# Substitutions in a helical minibinder against a DUF4488 protein

A site built mostly from loops, with aromatic rings scattered among charged and amide side chains, poses an awkward chemical problem. A binder has to cover the nonpolar surface without stranding the polar groups beside it, since each one that loses its water needs a new partner. The target here is a DUF4488 domain-containing protein from Bacteroidota, and the binder is a 78-residue helical minibinder.

Target sequence: MKNFIFISLLTLLTLSSQGQIQNNSALPKPIEGQFENPIYKLFPTENYWTFIKLDTRNGKMSQVHFTISEEGYEGELILNSDSLVLTSEEVNGRFTLYPTKNMYNFILLDQINGRTYQVQWNSEKEKRFVSRIY

Starting binder: DRELLREADRLLQEIFKAMDKIFDKLWDAGDDDDDADDLAKKQQQLRDLYRSLMAAIQRGLSAEELAEFRRRFAEILQ

The two are predicted to dock like this:
Amino acid sequence: MKNFIFISLLTLLTLSSQGQIQNNSALPKPIEGQFENPIYKLFPTENYWTFIKLDTRNGKMSQVHFTISEEGYEGELILNSDSLVLTSEEVNGRFTLYPTKNMYNFILLDQINGRTYQVQWNSEKEKRFVSRIY
Amino acid sequence: DRELLREADRLLQEIFKAMDKIFDKLWDAGDDDDDADDLAKKQQQLRDLYRSLMAAIQRGLSAEELAEFRRRFAEILQ
Repeated sequence: MKNFIFISLLTLLTLSSQGQIQNNSALPKPIEGQFENPIYKLFPTENYWTFIKLDTRNGKMSQVHFTISEEGYEGELILNSDSLVLTSEEVNGRFTLYPTKNMYNFILLDQINGRTYQVQWNSEKEKRFVSRIY
Repeated sequence: DRELLREADRLLQEIFKAMDKIFDKLWDAGDDDDDADDLAKKQQQLRDLYRSLMAAIQRGLSAEELAEFRRRFAEILQ
């Protein structure tokens, strides 16, 4: 029992000392990596307390807000509730997001057909949208 | 300490609320507003301040640094 604990601890130290052998193949290694192609992904925004949650199968999105202060907002707001593909066309990892230099805008990419969409997040519903870029 | 972090969190929210107000003005004014360039410059200054404050929090923000961030915020809003 104790030998397993020491071996596990030593493995962590060895990986750290070798300068990220496991860690730096181009992408961060997912500690929770049971899902090579996860259904959902979180993308940070320029707002420290706001992430975009993407359903990678279909392009549905929500804004996930959190706070560490009593005065802050916490909740999940719909950004896109409509699937951008037919259910039969859903593939894990089909959609992904790229930030832009406009802090309120992302580009959503359909990685199968190459379609792109402007995604605007905002606390006010009327200023949230997803729009195909032709 | 915790009180310093709470004050830093308030300042972050104040800066972002100021950026939201500028975004709303740019959204409501449309493309032909003569003030749009000045508003965009001010928003960029606030964005830079916001990022600097976040980085300082991660390094271990001091009370002196927080007071300086508040001064810079007020200067941008003038």

All structures and binding effects described here are predicted by computation, and none is measured. Each mutant is made from the running best and compared with it. At first that is the starting binder, which the modelling cannot place reliably on the target.

## D9->H/M19->S

D9->H/M19->S in the binder is expected to lower affinity for the target. Both positions lie in helix 1, which loses a negative charge at one and a nonpolar side chain at the other. Neither parent nor mutant has a dependable placement, so contacts offer no explanation, and the two substitutions cannot be judged separately. Both are dropped.

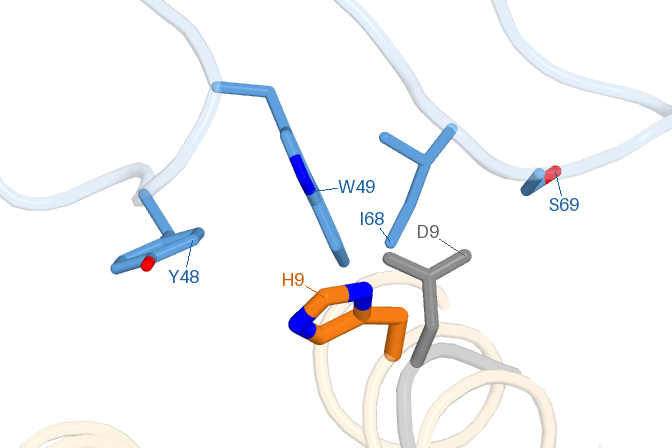
D9->H near target Y48, W49, I68 and S69, with the old side chain in gray, the new one in orange and target residues in blue. The close-ups each come from a single predicted structure, whose polar contacts are dashed; the discussion ignores those that don't recur across predictions.

## Q13->L/Y50->Q

With Q13->L/Y50->Q, the predicted association of this binder with the target seems to deteriorate. Helix 1 trades an amide for a hydrocarbon, while helix 2 trades an aromatic ring for an amide. The binding mode remains uncertain, leaving no way to tell which change is responsible. The starting binder stays the running best.

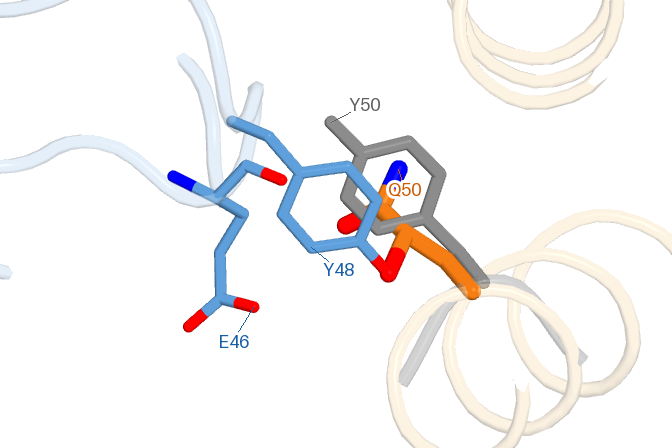
Y50->Q near target E46 and Y48, with the old binder superimposed on the new pose.

## F16->I

The F16->I mutant's modelled binding underperforms the running best. Isoleucine keeps this helix 1 position nonpolar, but it is smaller than phenylalanine and branches close to the backbone. Lost ring surface is a possible cause, though there is no trustworthy complex in which to check it. The substitution is not kept.

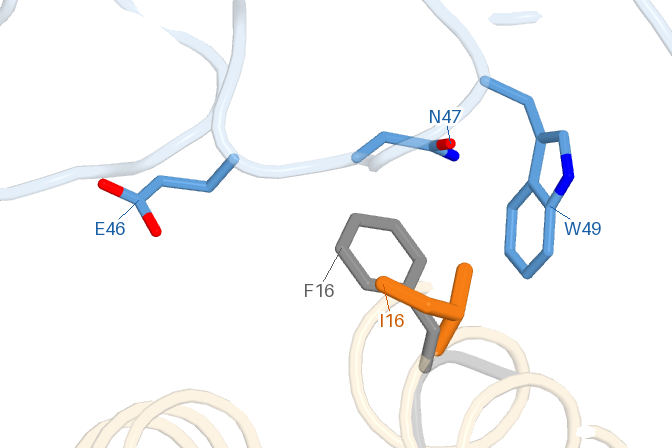
F16->I near target E46, N47 and W49, with the old binder superimposed on the new pose.

## F16->M

After F16->M, the binder is predicted to hold on to the target more loosely than the running best does. Methionine is unbranched, flexible and comfortable in a helix, so branching alone is unlikely to be the trouble at this position. The placement is still unresolved, and F16 stays.

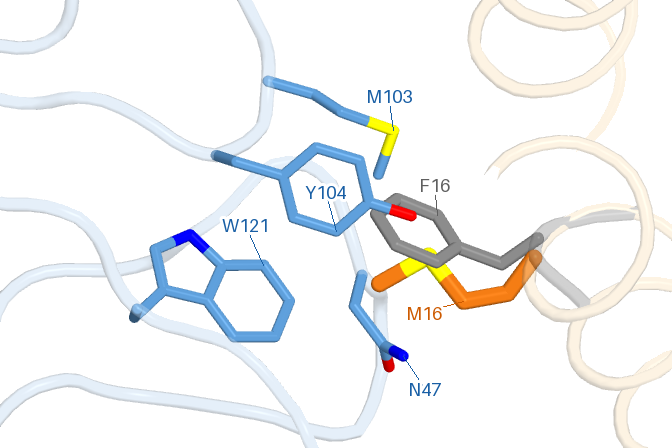
F16->M near target N47, M103, Y104 and W121, with the old binder overlaid on the new pose.

## F16->L

F16->L in the binder is expected to reduce affinity for the target. Leucine also suits a helix, yet it too yields no settled complex and is discarded. Three nonaromatic replacements now fall behind phenylalanine, which suggests that position 16 needs size or a flat ring as well as hydrophobicity.

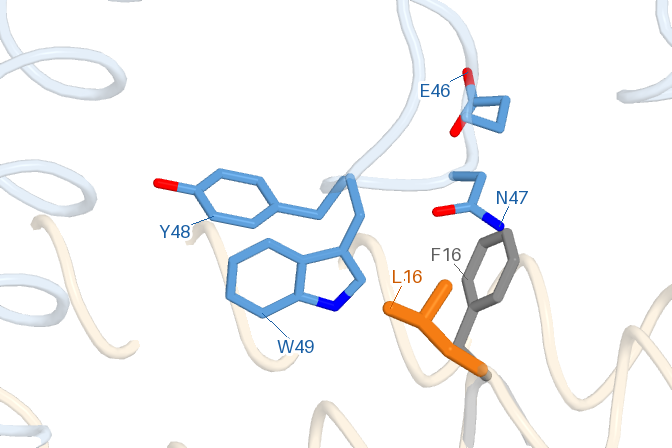
F16->L near target E46, N47, Y48 and W49, with the old binder overlaid on the new pose.

## D24->E

With D24->E, the computed association with the target seems to hold. The substitution keeps the negative charge in helix 1 and extends its reach by one methylene. That small change leaves the binder's position as uncertain as before, and the running best is unchanged.

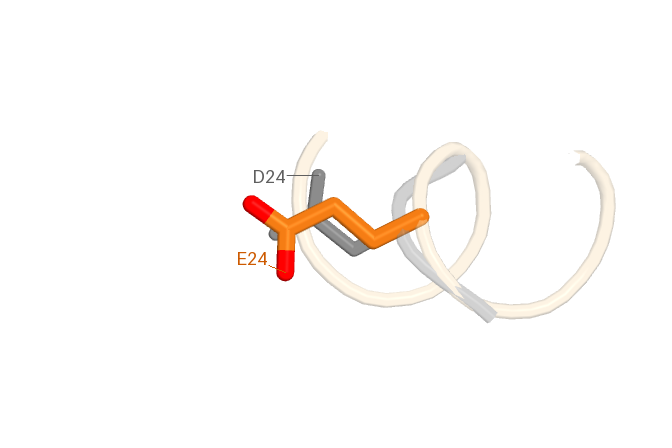
D24->E, with the old binder superimposed on the new pose and no target residue near enough to draw.

## R10->H

The R10->H mutant's predicted binding parallels the running best. A long, positive side chain in helix 1 becomes a shorter, mostly neutral ring. Since neither version docks convincingly, the tie says little about what this position would do in a formed interface. R10 is retained.

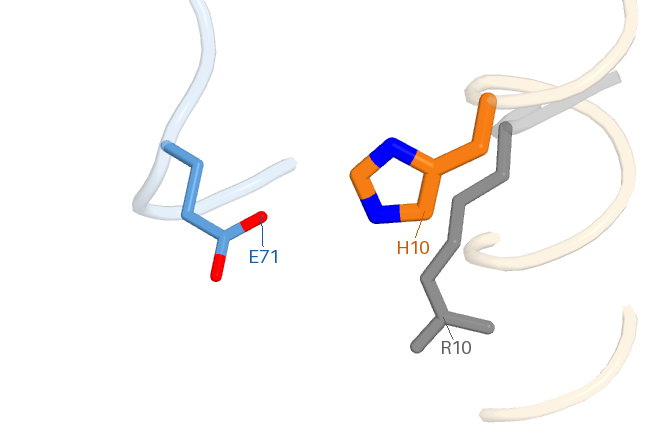
R10->H near target E71.

## D20->V

After D20->V, the binder is modelled as holding the target more loosely than the running best does. Valine removes a hydrogen-bonding carboxylate from helix 1 and is itself a mediocre helix former. Either could matter, but no reliable contacts are available to decide. The mutant is set aside.

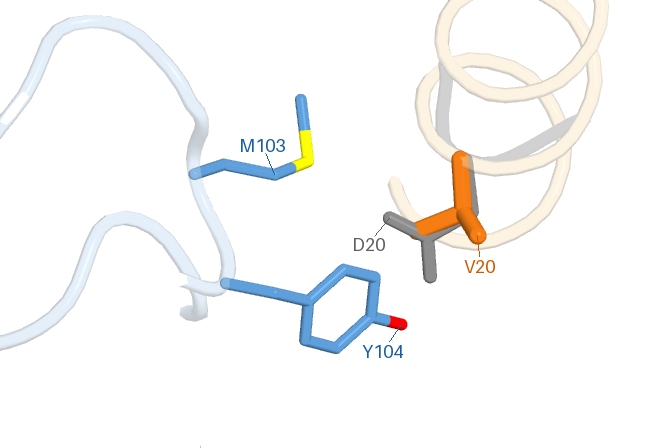
D20->V near target M103 and Y104, with the old binder superimposed on the new pose.

## Y50->W

Y50->W in the binder is expected to lower affinity for the target. This helix 2 position stays aromatic, but gains bulk and loses its hydroxyl. The complex remains poorly defined, so the cause is unclear. Y50 is kept.

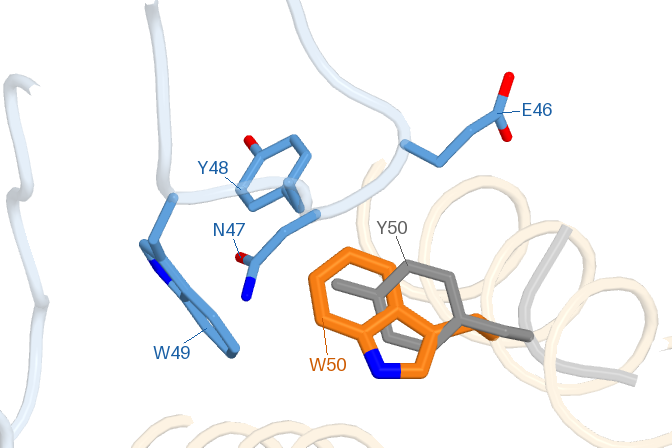
Y50->W near target E46, N47, Y48 and W49.

## F16->W

With F16->W, the predicted association with the target seems to improve greatly. For the first time the binder takes a well-defined position. From helix 1, W16 nestles among target E46, N47, M103, Y104 and W121, and forms a hydrogen bond with Y104.

The indole appears to act as an anchor, bringing separate target loops into contact with one side chain. It offers a broader face than phenylalanine and an NH that can donate a hydrogen bond. That reading also fits isoleucine, methionine and leucine, which have neither feature. This mutant becomes the running best.

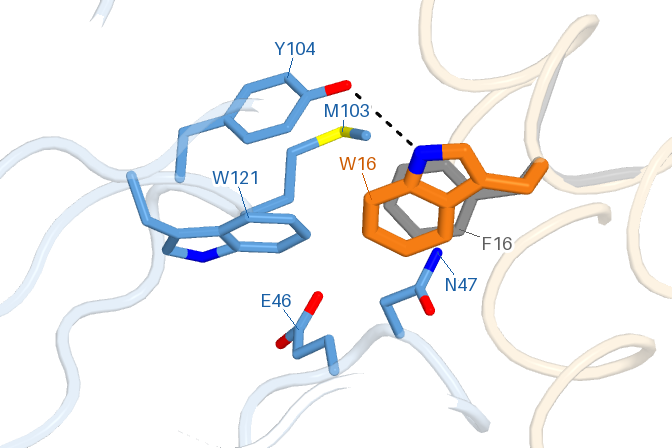
F16->W among target E46, N47, M103, Y104 and W121, with the old binder overlaid on the new pose.

## L12->K

The L12->K mutant's computed binding underperforms the running best by a wide margin. Binder L12, one helical turn from W16, rests against the rings of target Y48 and W49. With lysine there, the defined binding mode disappears altogether.

The likely reason is that a charged group is costly to bury where leucine fits snugly. Evidently W16 needs support from its neighbor to hold the modelled complex together. L12 stays.

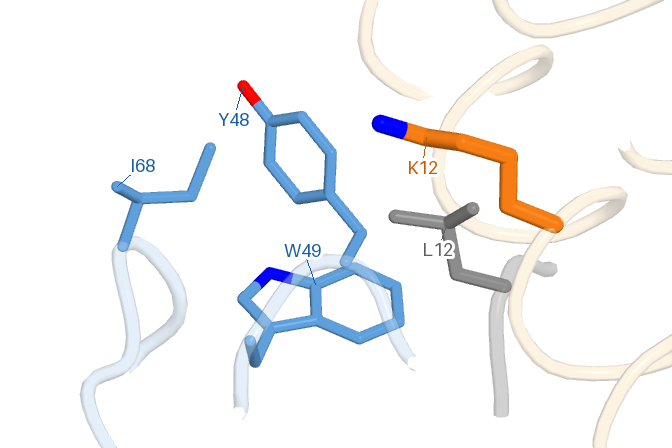
L12->K near target Y48, W49 and I68.

## Q58->E

After Q58->E, the binder is predicted to hold on to the target more tightly than the running best does. Q58, in helix 2, only grazes target I7, and E58 has no persistent partner in this mutant's models. The direct contacts therefore do not account for the gain. The substitution adds a negative charge with almost no change in shape, and it is carried forward alongside W16.

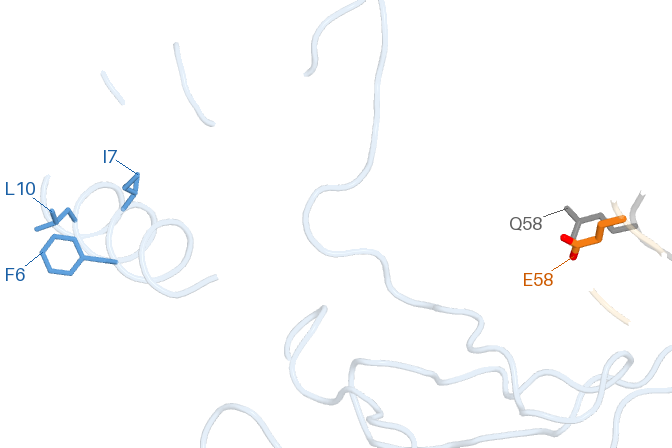
Q58->E near target F6, I7 and L10.

## R47->H

R47->H in the binder is expected to weaken affinity for the target. From helix 2, R47 makes a salt bridge with target E46 and a hydrogen bond to the backbone of target K101. Histidine hydrogen-bonds to E46 and lies against E46 and M103, but gives up the salt bridge and the backbone link. It is probably too short and too weakly charged to connect the two loops as arginine does.

Helix 1 contacts change too. Binder W16 loses its hydrogen bond to target Y104, which the backbone of binder D20 engages instead. Binder F23 leaves target N102 and M103 for K127, and binder D24 comes close to the like-charged target E124. R47 is retained.

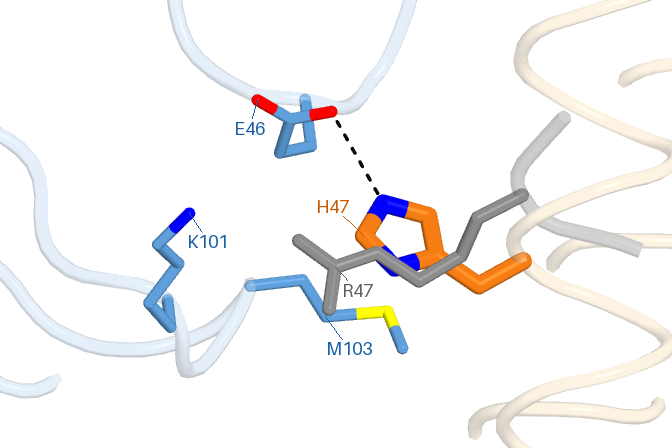
R47->H near target E46, K101 and M103.

## E3->K/M54->A

With E3->K/M54->A, the modelled association with the target seems to improve. Position 3, in helix 1, reverses its charge but has no lasting target contact in either form. Position 54, in helix 2, touches target Y48 as both methionine and alanine, and binder I57 now reaches target I68.

A smaller side chain may let helix 2 settle closer, while the charge reversal could act at a distance or within the binder. No mutant separates these possibilities, so the gain belongs to the pair. Both join the running best.

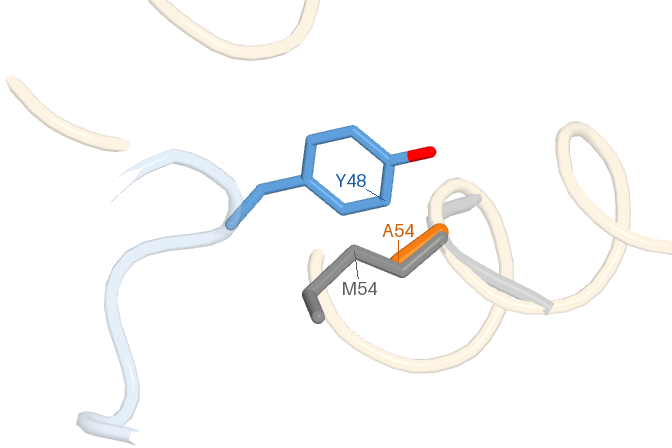
M54->A beside target Y48, with the old binder superimposed on the new pose.

## D9->F

The D9->F mutant's predicted binding outperforms the running best. In helix 1, D9 hydrogen-bonds to target W49 and S69 while lying against W49, I68 and S69. Phenylalanine gives up those hydrogen bonds and fits against Y48, W49 and I68. This largely nonpolar patch plausibly gains more from a covering ring than from a carboxylate that must shed water. The earlier histidine here is no clean comparison, since it comes with M19->S in a binder lacking W16.

Elsewhere, binder D24 gains a salt bridge with target K127, and binder R47 leans against target K101. Binder Y50 loses its packing against target Y48, as does binder I57 against target I68. F9 is carried forward.

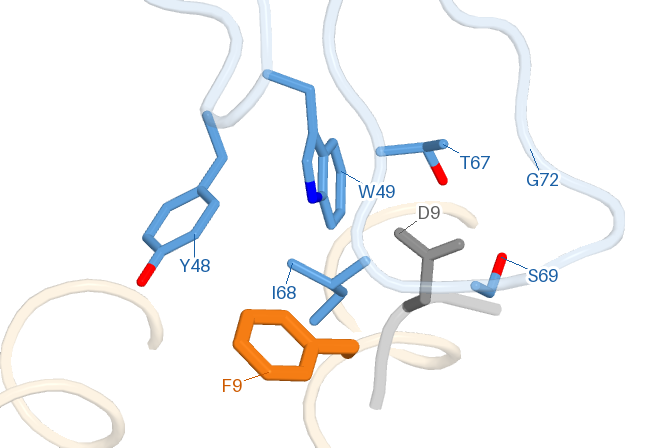
D9->F near target Y48, W49, T67, I68, S69 and G72.

## R47->H in the K3/F9/A54 background

After R47->H, this binder is expected to hold the target more loosely than the running best does. Histidine again hydrogen-bonds to target E46 and touches E46 and M103, at the cost of the E46 salt bridge and both contacts with K101.

Binder W16 again loses its hydrogen bond to target Y104, and binder F23 trades target M103 for K127. The backbones of binder M19 and D20 hydrogen-bond to Y104, while D20 loses its packing there. A similar pattern in two backgrounds suggests that arginine also helps keep helix 1 seated. R47 stays.

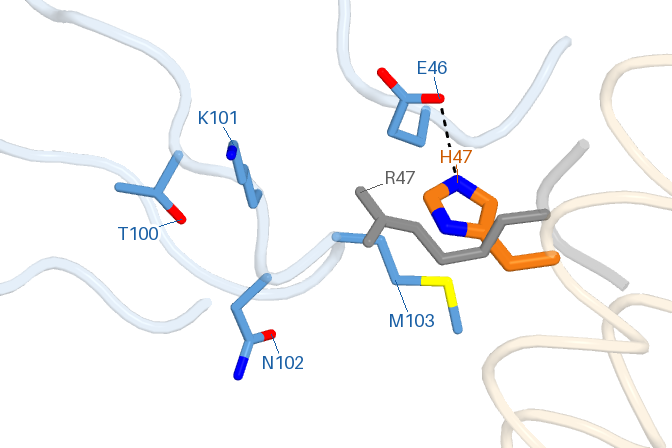
R47->H near target E46, T100, K101, N102 and M103.

## E65->Q

E65->Q in the binder is expected to leave affinity for the target intact. The position lies in helix 3, and neither the acid nor the amide engages the target consistently. Removing a charge away from the interface appears to matter little, and the running best is unchanged.

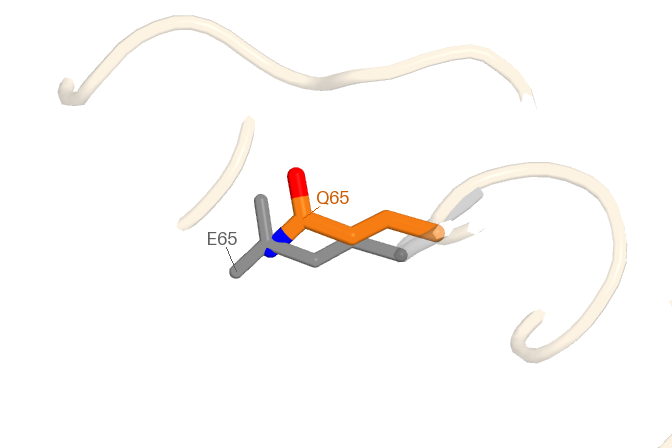
E65->Q, with no target residue near enough to draw.

## A63->P/E68->D

With A63->P/E68->D, the predicted association with the target seems to hold. Both binder positions are in helix 3 and stay clear of the target before and after. Proline often disrupts helices, but may be tolerated here because it falls near the start of one. Binder R47 no longer leans on target K101, at no evident cost. The pair is not adopted.

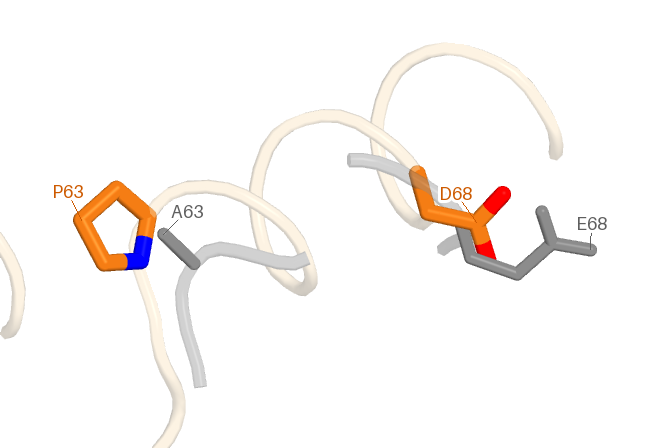
A63->P/E68->D, with no target residue near enough to draw.

## The resulting binder

The best design overall carries E3->K/D9->F/F16->W/M54->A/Q58->E. It is predicted to bind far better than the starting binder, with a well-defined interface.

Final binder: DRKLLREAFRLLQEIWKAMDKIFDKLWDAGDDDDDADDLAKKQQQLRDLYRSLAAAIERGLSAEELAEFRRRFAEILQ

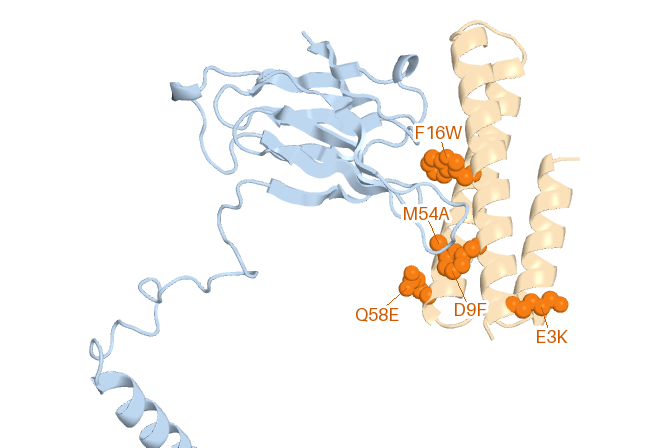
The whole final complex, with the target in pale blue, the binder in pale orange and side chains that differ from the start as orange spheres.

## What this target wants

The predictions favor a nonpolar stripe along helix 1, centered on tryptophan at binder position 16. Its ring lies among target E46, N47, M103, Y104 and W121 and hydrogen-bonds to Y104. Beside it, a leucine at 12 and a phenylalanine at 9 cover target Y48 and W49, with F9 also reaching I68 and Q13 touching W49. Farther along, binder M19 meets target M103, and binder F23 meets N102, M103, Y104 and Q120. Binder D20 hydrogen-bonds to target Y104, and binder D24 pairs with K127.

On helix 2, the models favor a long, positive side chain at 47 that links target E46 to the K101 backbone. Binder R51 makes another salt bridge with E46, and binder Y50 touches target N47 and hydrogen-bonds to the Y48 backbone. Binder A54 sits against Y48, although its benefit is seen only together with K3. Binder E58 hydrogen-bonds to Y48 in the final complex, a contact not evident when it is first introduced.

The predictions argue against lysine at 12, anything smaller than tryptophan among the residues tried at 16, and histidine at 47. Valine at 20 and tryptophan at 50 also fare worse, though only in a binder with no settled placement. The tested changes in helix 3 make little predicted difference, and the modelled interface rests on helices 1 and 2.